# Substitutions in a minibinder against a sulfurtransferase

The target is a sulfurtransferase, or possibly one domain of it. The site combines short helices and loops, where several basic side chains lie alongside tyrosines and a proline.

Target sequence: MADILGAKVDEEGFLVDLGDWSKEIAEQMAKDDDVSLSEEHWDVINFLREYFEEYQIAPAVRVLTKAIAKRMGKDKGNSKYLYSLFPYGPGKQGCRFAGLPKPTGCI

The binder is a helical minibinder of 88 residues that meets this site with its third and fourth helices.

Starting binder sequence: SMREYVERLEELIEEAKTRPLEEVMREAIEVLEEGRRRYGGVFSELLSNIRYFLREEEKFGFSNSEDDREDFRGFLEATVLKIEEAMQ

The two are predicted to dock like this:
């Protein structure tokens, strides 16, 4: 079982204990993927954490894209924007950085 | 070179304006599968992305609406940009 900054992660890099999440862990996960977390990344990460708090489920990419379009506009709620921010998938990679479970359907 | 795959994907981006999206998606998968066999690396990640994208479209039925066309074209544009980044 690997770890990141003392928190255990599974084989795909998701936190085993979601309560271990911190912004520092998110930044290290992104660094390990060669992603520097910008304000735009944090908008999506914070949205994902908010979504999980409300619905208790990590959204699939299609759901995430439409929700961001509604909240932040179509210029950000589209696949070009989101996959450019999260090249390994805005649902999978975004949820991992957000300290959420793997989204349903990512397997 | 990886440039050949960029060019093929750019053609598919244009074709996604009018062709049935399922056909274009499956052809894009073929391009990325060839890229993975030849170069591995970045193509493996991109192939995982598009297979997930296709699986979601199959789940909800293939729509050829302008919104879905624009979203898939944007997805492919991000894919091309990632390949071009890997070429540098």
């Amino acid at each position: 079982m690997a770890d990141i900054l003392g928190a255990k992660v599974d084989e795909e890099g998701f936190l085993v204990d979601l309560g271990d999440w911190s912004k520092e862990i998110a930044e290290q996960m992104a660094k390990d993927d060669d992603v520097s977390l910008s304000e735009e990344h944090w908008d999506v990460i914070n949205f994902l954490r908010e979504y999980f708090e409300e619905y208790q489920i990590a959204p699939a990419v299609r759901v995430l894209t439409k929700a961001i379009a509604k909240r932040m506009g179509k210029d950000k709620g589209n696949s070009k924007y989101l996959y450019s921010l999260f090249p390994y998938g805005p649902g999978k990679q975004g949820c991992r950085f957000a300290g959420l479970p793997k989204p349903t359907g990512c397997i | 070179s990886m440039r050949e795959y960029v060019e093929r994907l750019e053609e598919l981006i244009e074709e996604a304006k009018t062709r049935p999206l399922e056909e274009v998606m499956r052809e894009a998968i073929e391009v990325l599968e060839e890229g993975r066999r030849r170069y591995g690396g970045v193509f493996s990640e991109l192939l995982s992305n598009i297979r997930y994208f296709l699986r979601e479209e199959e789940k909800f039925g293939f729509s050829n609406s302008e919104d879905d066309r624009e979203d898939f074209r944007g997805f492919l544009e991000a894919t091309v940009l990632k390949i071009e980044e890997a070429m540098q």

Every structure and every effect on binding described here is computed, not measured. Each step makes one or two substitutions in the best design so far, called the reference, and compares the variant with it. Substitutions are always in the binder, and the starting design is the first reference.

## Step 1: E77V

Glu77, on binder helix 4, lies against the target's Lys80 and forms a salt bridge with it. With E77V in place, the binder is predicted to fall far short of the reference. The variant cannot be placed on the target with confidence, so its contacts are unknown. Valine has no charge to offer the lysine and suits a helix less well, and either could explain the loss.

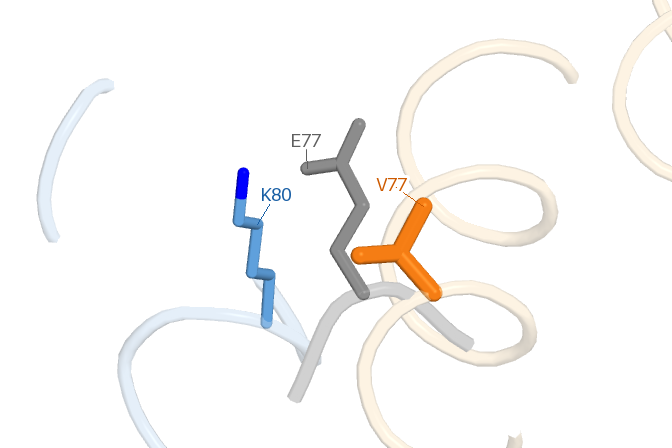
E77V beside target Lys80, with the old side chain in gray, the new one in orange and the target in blue. The close-ups each come from a single predicted structure, whose polar contacts are dashed; a bond that most other predictions lack is treated as absent in the text.

## Step 2: E45I

Glu45, on binder helix 3, rests against the target's Tyr88. Following E45I, predicted binding is enhanced, and this variant becomes the reference. Ile45 meets the same tyrosine. A hydrocarbon side chain probably suits the aromatic ring better than a carboxylate, which is costly to shield from water.

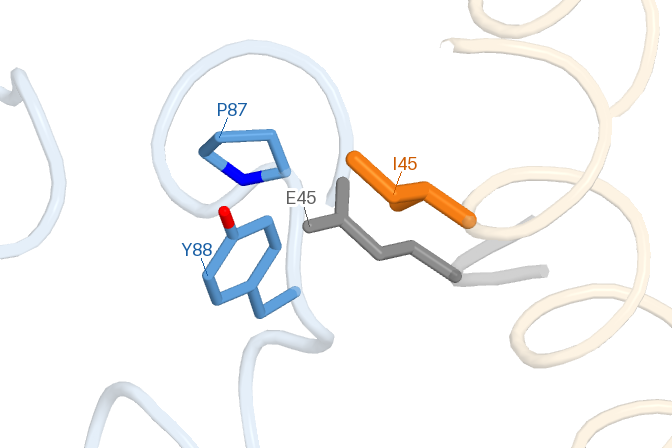
E45I with target Pro87 and Tyr88.

## Step 3: D68E and E77L

Both positions lie on binder helix 4, where Asp68 forms a salt bridge with target Arg62, as Glu77 does with target Lys80. On this prediction, D68E and E77L together would make binding far weaker. No reliable arrangement of the complex emerges. Losing the charge at position 77 would fit step 1, but the longer acid at position 68 may also contribute.

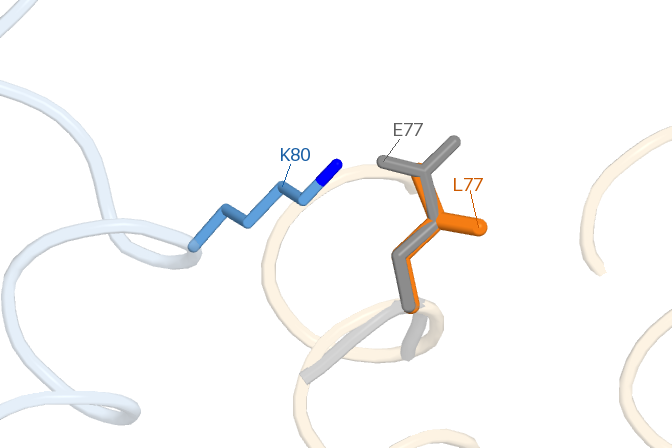
E77L and target Lys80, with the variant laid onto the earlier design's pose.

## Step 4: F53V

In the reference, Phe53 of binder helix 3 sits against the target's Tyr83. So here is how the F53V variant fares: it is predicted to bind far worse. Its position on the target becomes uncertain. Valine is much smaller than phenylalanine and may leave a gap beside the tyrosine or within the binder itself.

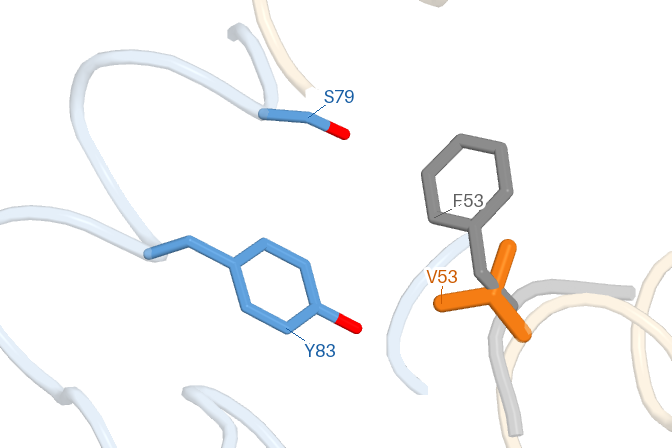
F53V with target Ser79 and Tyr83, the variant superimposed on the earlier design's pose.

## Step 5: Y52I

Tyr52, on binder helix 3, contacts the target's Val61 and Cys106. Y52I in the binder strengthens modelled binding and is carried forward with E45I.

Ile52 only grazes Cys106, but the binder's Glu56 now lies against target Val61 and hydrogen bonds to the backbone of Val61 and Arg62. The benefit may therefore be indirect: removing a bulky ring could let a neighbour one helical turn away settle against the target.

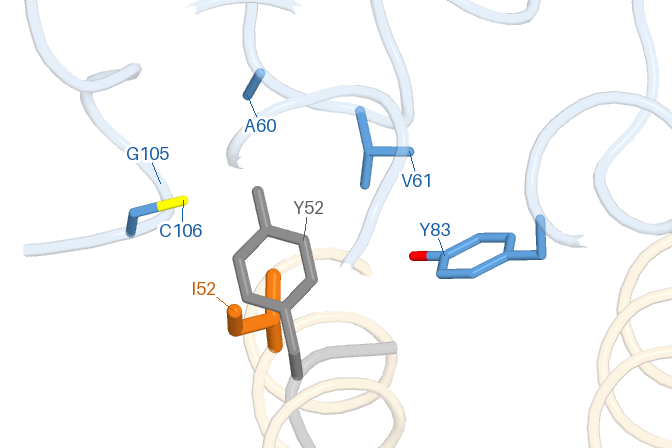
Y52I among target Ala60, Val61, Tyr83, Gly105 and Cys106.

## Step 6: E4R

Glu4, on binder helix 1, makes no lasting contact with the target. Carrying E4R, the binder is expected to bind much like the reference, which stays in place. Arg4 finds no partner either, so the reversed charge is probably too remote to matter.

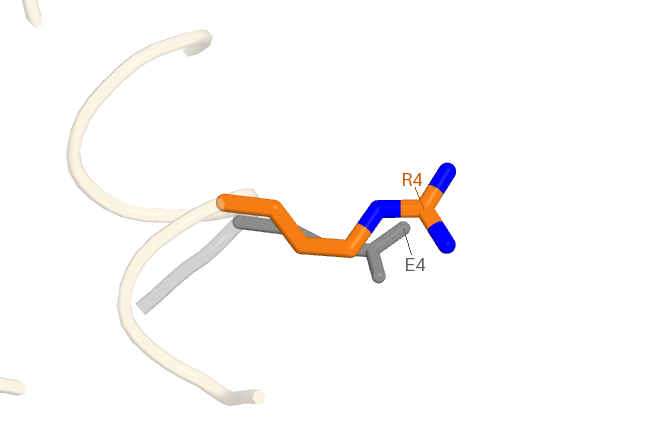
E4R, with no target residue near enough to be drawn.

## Step 7: E57P

Glu57, on binder helix 3, forms a salt bridge with the target's Arg62. With E57P in place, the modelled binder underperforms the reference by a wide margin. It has no dependable placement on the target. Proline removes the charge and also lacks the backbone NH needed for helical hydrogen bonding, so it may distort a helix that carries much of the interface.

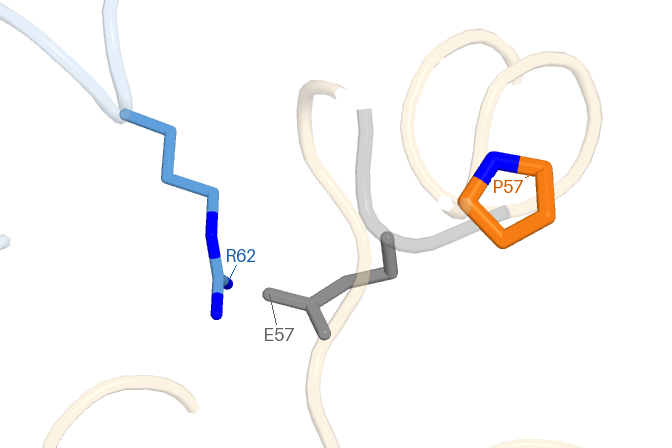
E57P and target Arg62, with the variant overlaid on the earlier design's pose.

## Step 8: Y39H

Tyr39 belongs to binder helix 2 and has no consistent partner on the target. Following Y39H, computed binding is essentially unaltered, and the substitution is not kept. His39 also stays clear of the target. The binder's Glu56 loses its contact with target Ala60, apparently at little cost.

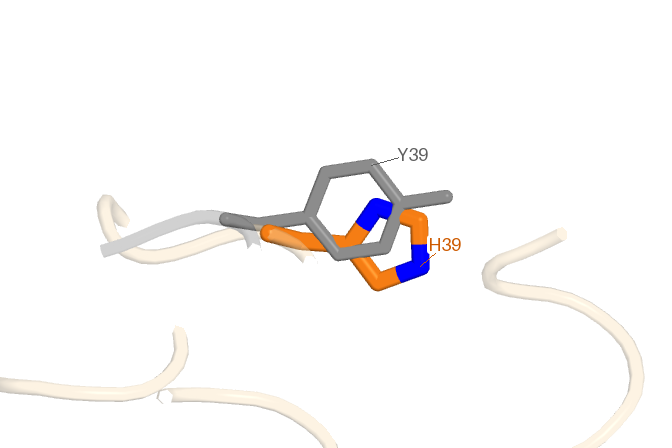
Y39H, with no target residue within drawing range.

## Step 9: E77G

This substitution removes the binder's Glu77 side chain, which both touches target Lys80 and pairs with its charge. On this prediction, E77G would make binding much weaker. The resulting complex is too uncertain to read contacts from. Glycine can loosen a helix, but the feature it shares with valine and leucine here is the missing carboxylate, which points to the salt bridge.

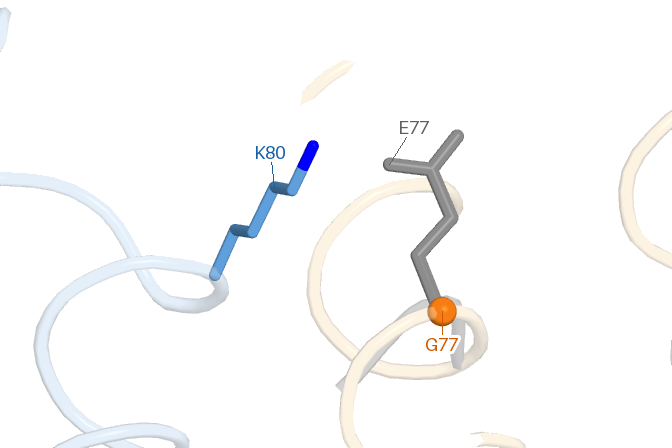
E77G beside target Lys80.

## Step 10: I52D and R55A

On binder helix 3, Ile52 brushes the target's Cys106 and Arg55 just reaches its Gly105. For the variant with I52D and R55A, the upshot is better predicted binding, and both substitutions enter the reference.

Asp52 forms a salt bridge with target Lys92, which also gains a hydrogen bond from the binder's Ser48. Ala55 has no lasting contact, and the binder's Glu56 loses its hydrogen bonds to the target backbone. Engaging the lysine plausibly outweighs that loss, although removing an arginine near a basic surface could help too. Neither substitution is tested alone.

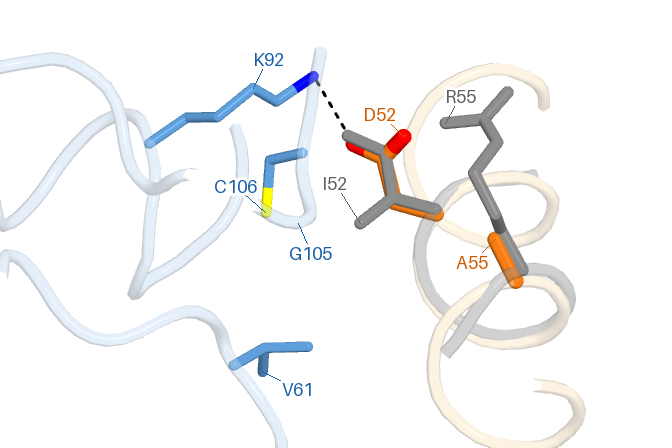
I52D and R55A with target Val61, Lys92, Gly105 and Cys106.

## Step 11: E57L

The binder's Glu57, still paired with target Arg62, now becomes leucine. E57L weakens predicted binding to the target. Leu57 lies against the arginine but cannot form a salt bridge. Elsewhere, binder Phe53 gains contact with target Tyr83 and binder Glu56 recovers its hydrogen bonds to the target backbone, while binder Asp71 loses its close fit against target Ser79.

Leucine is comfortable in a helix, so the charge itself appears to matter. The larger loss with proline may reflect added damage to the backbone.

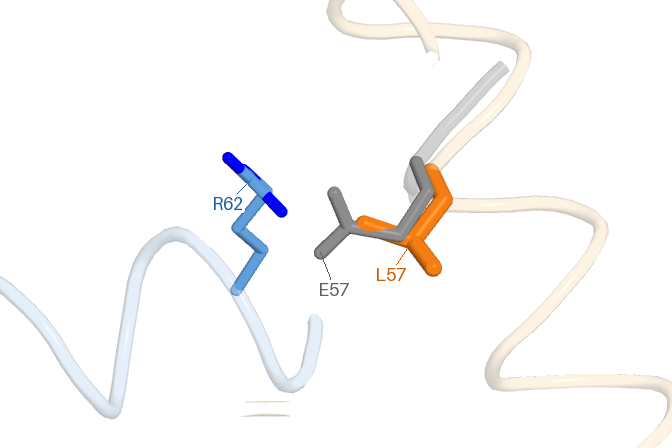
E57L beside target Arg62.

## Step 12: K59Q and A78V

Lys59 on binder helix 3 skims the target's Gly105, while Ala78 on helix 4 lightly touches the target's Lys80, Tyr83 and Ser84. Carrying K59Q and A78V, the binder is predicted to be about level with the reference, so neither is kept.

Gln59 remains peripheral, and Val78 fits more closely against Lys80 and Tyr83. Binder Glu56 regains its hydrogen bonds to the target backbone, but binder Glu56, Glu77 and Lys82 lose packing against target Arg62, Lys80 and Pro87, respectively. The gains and losses may simply cancel.

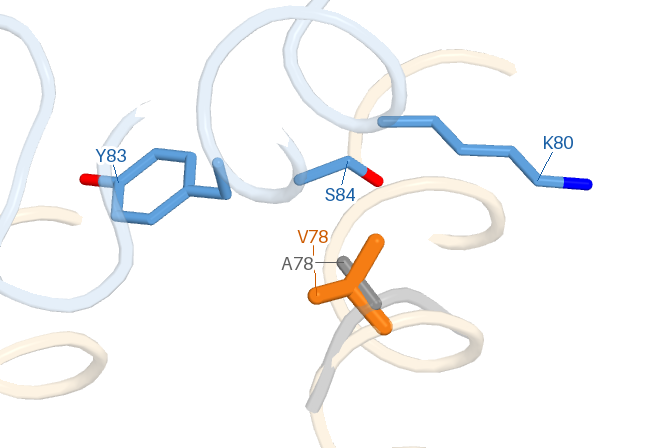
A78V with target Lys80, Tyr83 and Ser84.

## Step 13: N49G

Asn49, on binder helix 3, rests on the target's Tyr83 and hydrogen bonds to the backbone of its Pro87. With N49G in place, the binder is predicted to trail far behind the reference.

Gly49 hardly reaches either residue. New contacts form nearby, including a hydrogen bond between binder Asp52 and target Tyr83, but binder Ser48 loses its bond to target Lys92, and binder Asp71 its bond to the backbone of target Ser79. The asparagine probably helps position the helix, which glycine may also make more flexible.

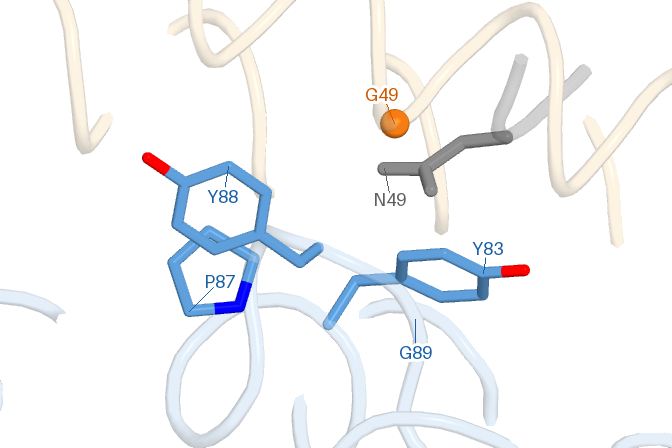
N49G with target Tyr83, Pro87, Tyr88 and Gly89.

## Step 14: F75V

Phe75, on binder helix 4, lies against the target's Tyr83. Following F75V, predicted binding is sharply reduced. Val75 still contacts the tyrosine, but the binder's Asp71 loses its hydrogen bonds and packing with target Ser79. The large ring may support the fit of this part of the interface in a way that a small branched side chain cannot.

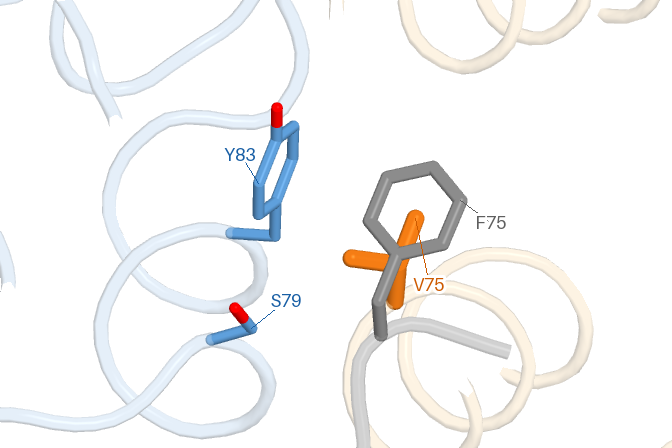
F75V with target Ser79 and Tyr83.

## Step 15: K59L

The binder's Lys59, in marginal contact with target Gly105, is now changed alone. On this prediction, K59L would make little difference to binding, and lysine stays. Leu59 sits more firmly against Gly105, while binder Glu56 trades packing against target Arg62 for hydrogen bonds to the target backbone. Together with step 12, this suggests that position 59 contributes little.

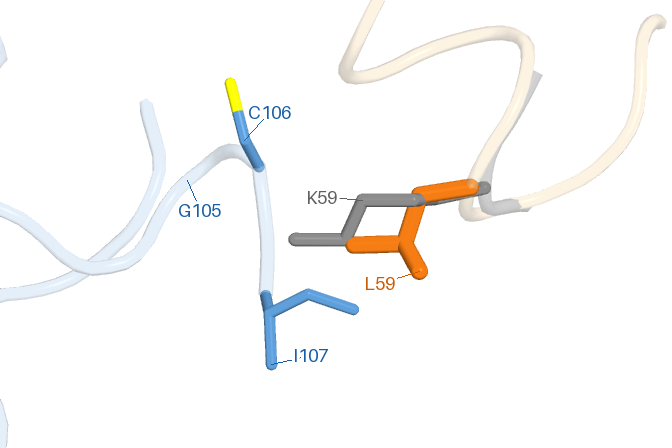
K59L with target Gly105, Cys106 and Ile107.

## Step 16: F75M

Methionine, long and flexible, replaces the binder's Phe75 next to target Tyr83. The verdict on the F75M variant is that it is predicted to bind far worse.

Met75 keeps the tyrosine contact, and gains elsewhere include a salt bridge from binder Asp67 to target Lys66. However, binder Ser48 loses its bond to target Lys92, and binder Glu56 and Phe60 no longer lie against target Arg62. Since valine and methionine both reach Tyr83 yet fare poorly, the size and rigid shape of the ring probably matter more than hydrophobic contact alone.

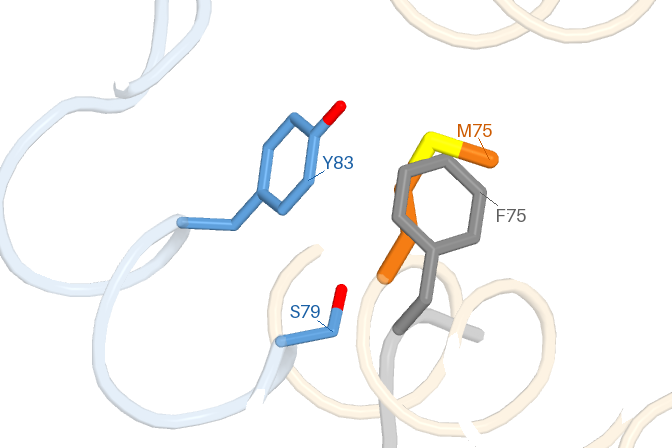
F75M with target Ser79 and Tyr83.

## Step 17: F60V

Phe60, on binder helix 3, leans against the target's Arg62. F60V in the binder strengthens computed binding and joins the reference. Val60 touches the same arginine and nothing else shifts, so the contacts do not explain the gain.

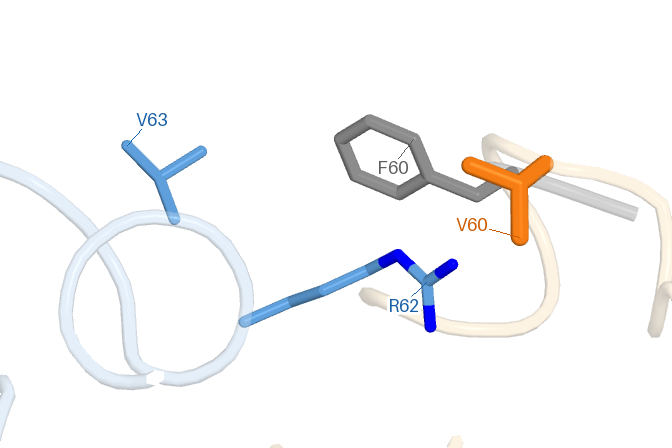
F60V with target Arg62 and Val63.

## Step 18: F53Y

This substitution adds a hydroxyl to the binder's Phe53, which rests against target Tyr83. Carrying F53Y, the binder is expected to be about as strong as the reference, and phenylalanine is retained. Tyr53 makes only light contact with the target's Val61, Ser79 and Tyr83. Set beside the large loss with valine, this suggests that the position needs aromatic bulk and tolerates a hydroxyl.

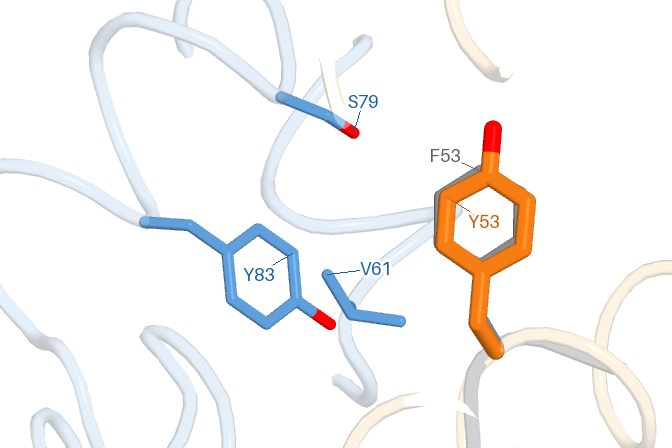
F53Y with target Val61, Ser79 and Tyr83.

## Step 19: A78S and K82D

On binder helix 4, Ala78 grazes the target's Lys80 and Tyr83, and Lys82 just reaches its Pro87. With A78S and K82D in place, the modelled binder underperforms the reference, so both are dropped.

Ser78 keeps the same light contacts, while Asp82 has no stable partner. Serine and aspartate both favor helices less than the residues they replace, which may contribute, but their effects cannot be separated.

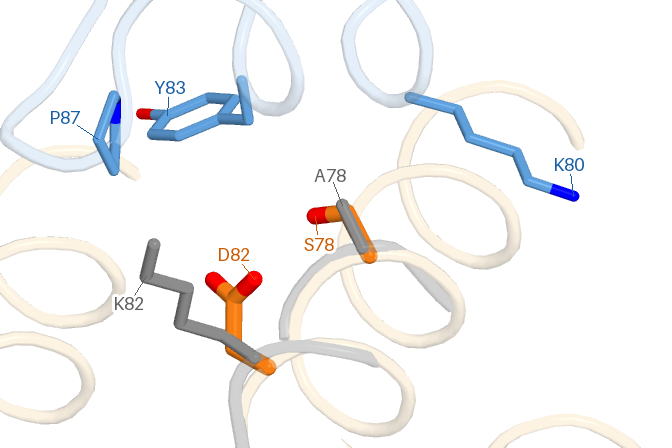
A78S and K82D with target Lys80, Tyr83 and Pro87.

## The resulting design: E45I, Y52D, R55A and F60V

The best design overall is the reference established in step 17. It is predicted to bind far better than the start, and its interface is modelled with confidence.

Final binder sequence: SMREYVERLEELIEEAKTRPLEEVMREAIEVLEEGRRRYGGVFSILLSNIRDFLAEEEKVGFSNSEDDREDFRGFLEATVLKIEEAMQ

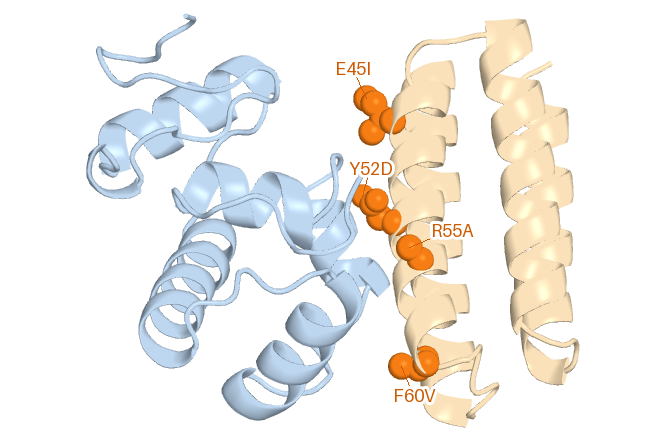
The whole final complex, with the target in pale blue, the binder in pale orange and the side chains that differ from the start as orange spheres.

## What this target wants from a binder

The predictions favor acidic side chains placed directly opposite the target's basic ones. Binder Glu77 pairs with target Lys80, binder Glu57 and Asp68 with target Arg62, binder Asp52 with target Lys92, and binder Asp67 with target Lys74. The evidence is firmest for positions 77 and 57, where the charge is removed by single substitutions. Asp52 arrives together with Ala55, and Asp67 is never varied.

Around the target's Tyr83, the predictions favor aromatic rings at binder positions 53 and 75, along with Asn49, which also hydrogen bonds to the target backbone. Binder Ser48 and Asp71 add hydrogen bonds to target Lys92 and Ser79. Isoleucine is preferred to glutamate at binder position 45, facing target Tyr88, and smaller side chains do better than the original rings at binder positions 52 and 60. Binder positions 4, 39 and 59 appear indifferent to the changes tried.

On these predictions, a design should avoid removing the paired charges at positions 57 and 77, replacing the rings at 53 and 75 with non-aromatic side chains, or putting proline or glycine at contact positions in the interface helices.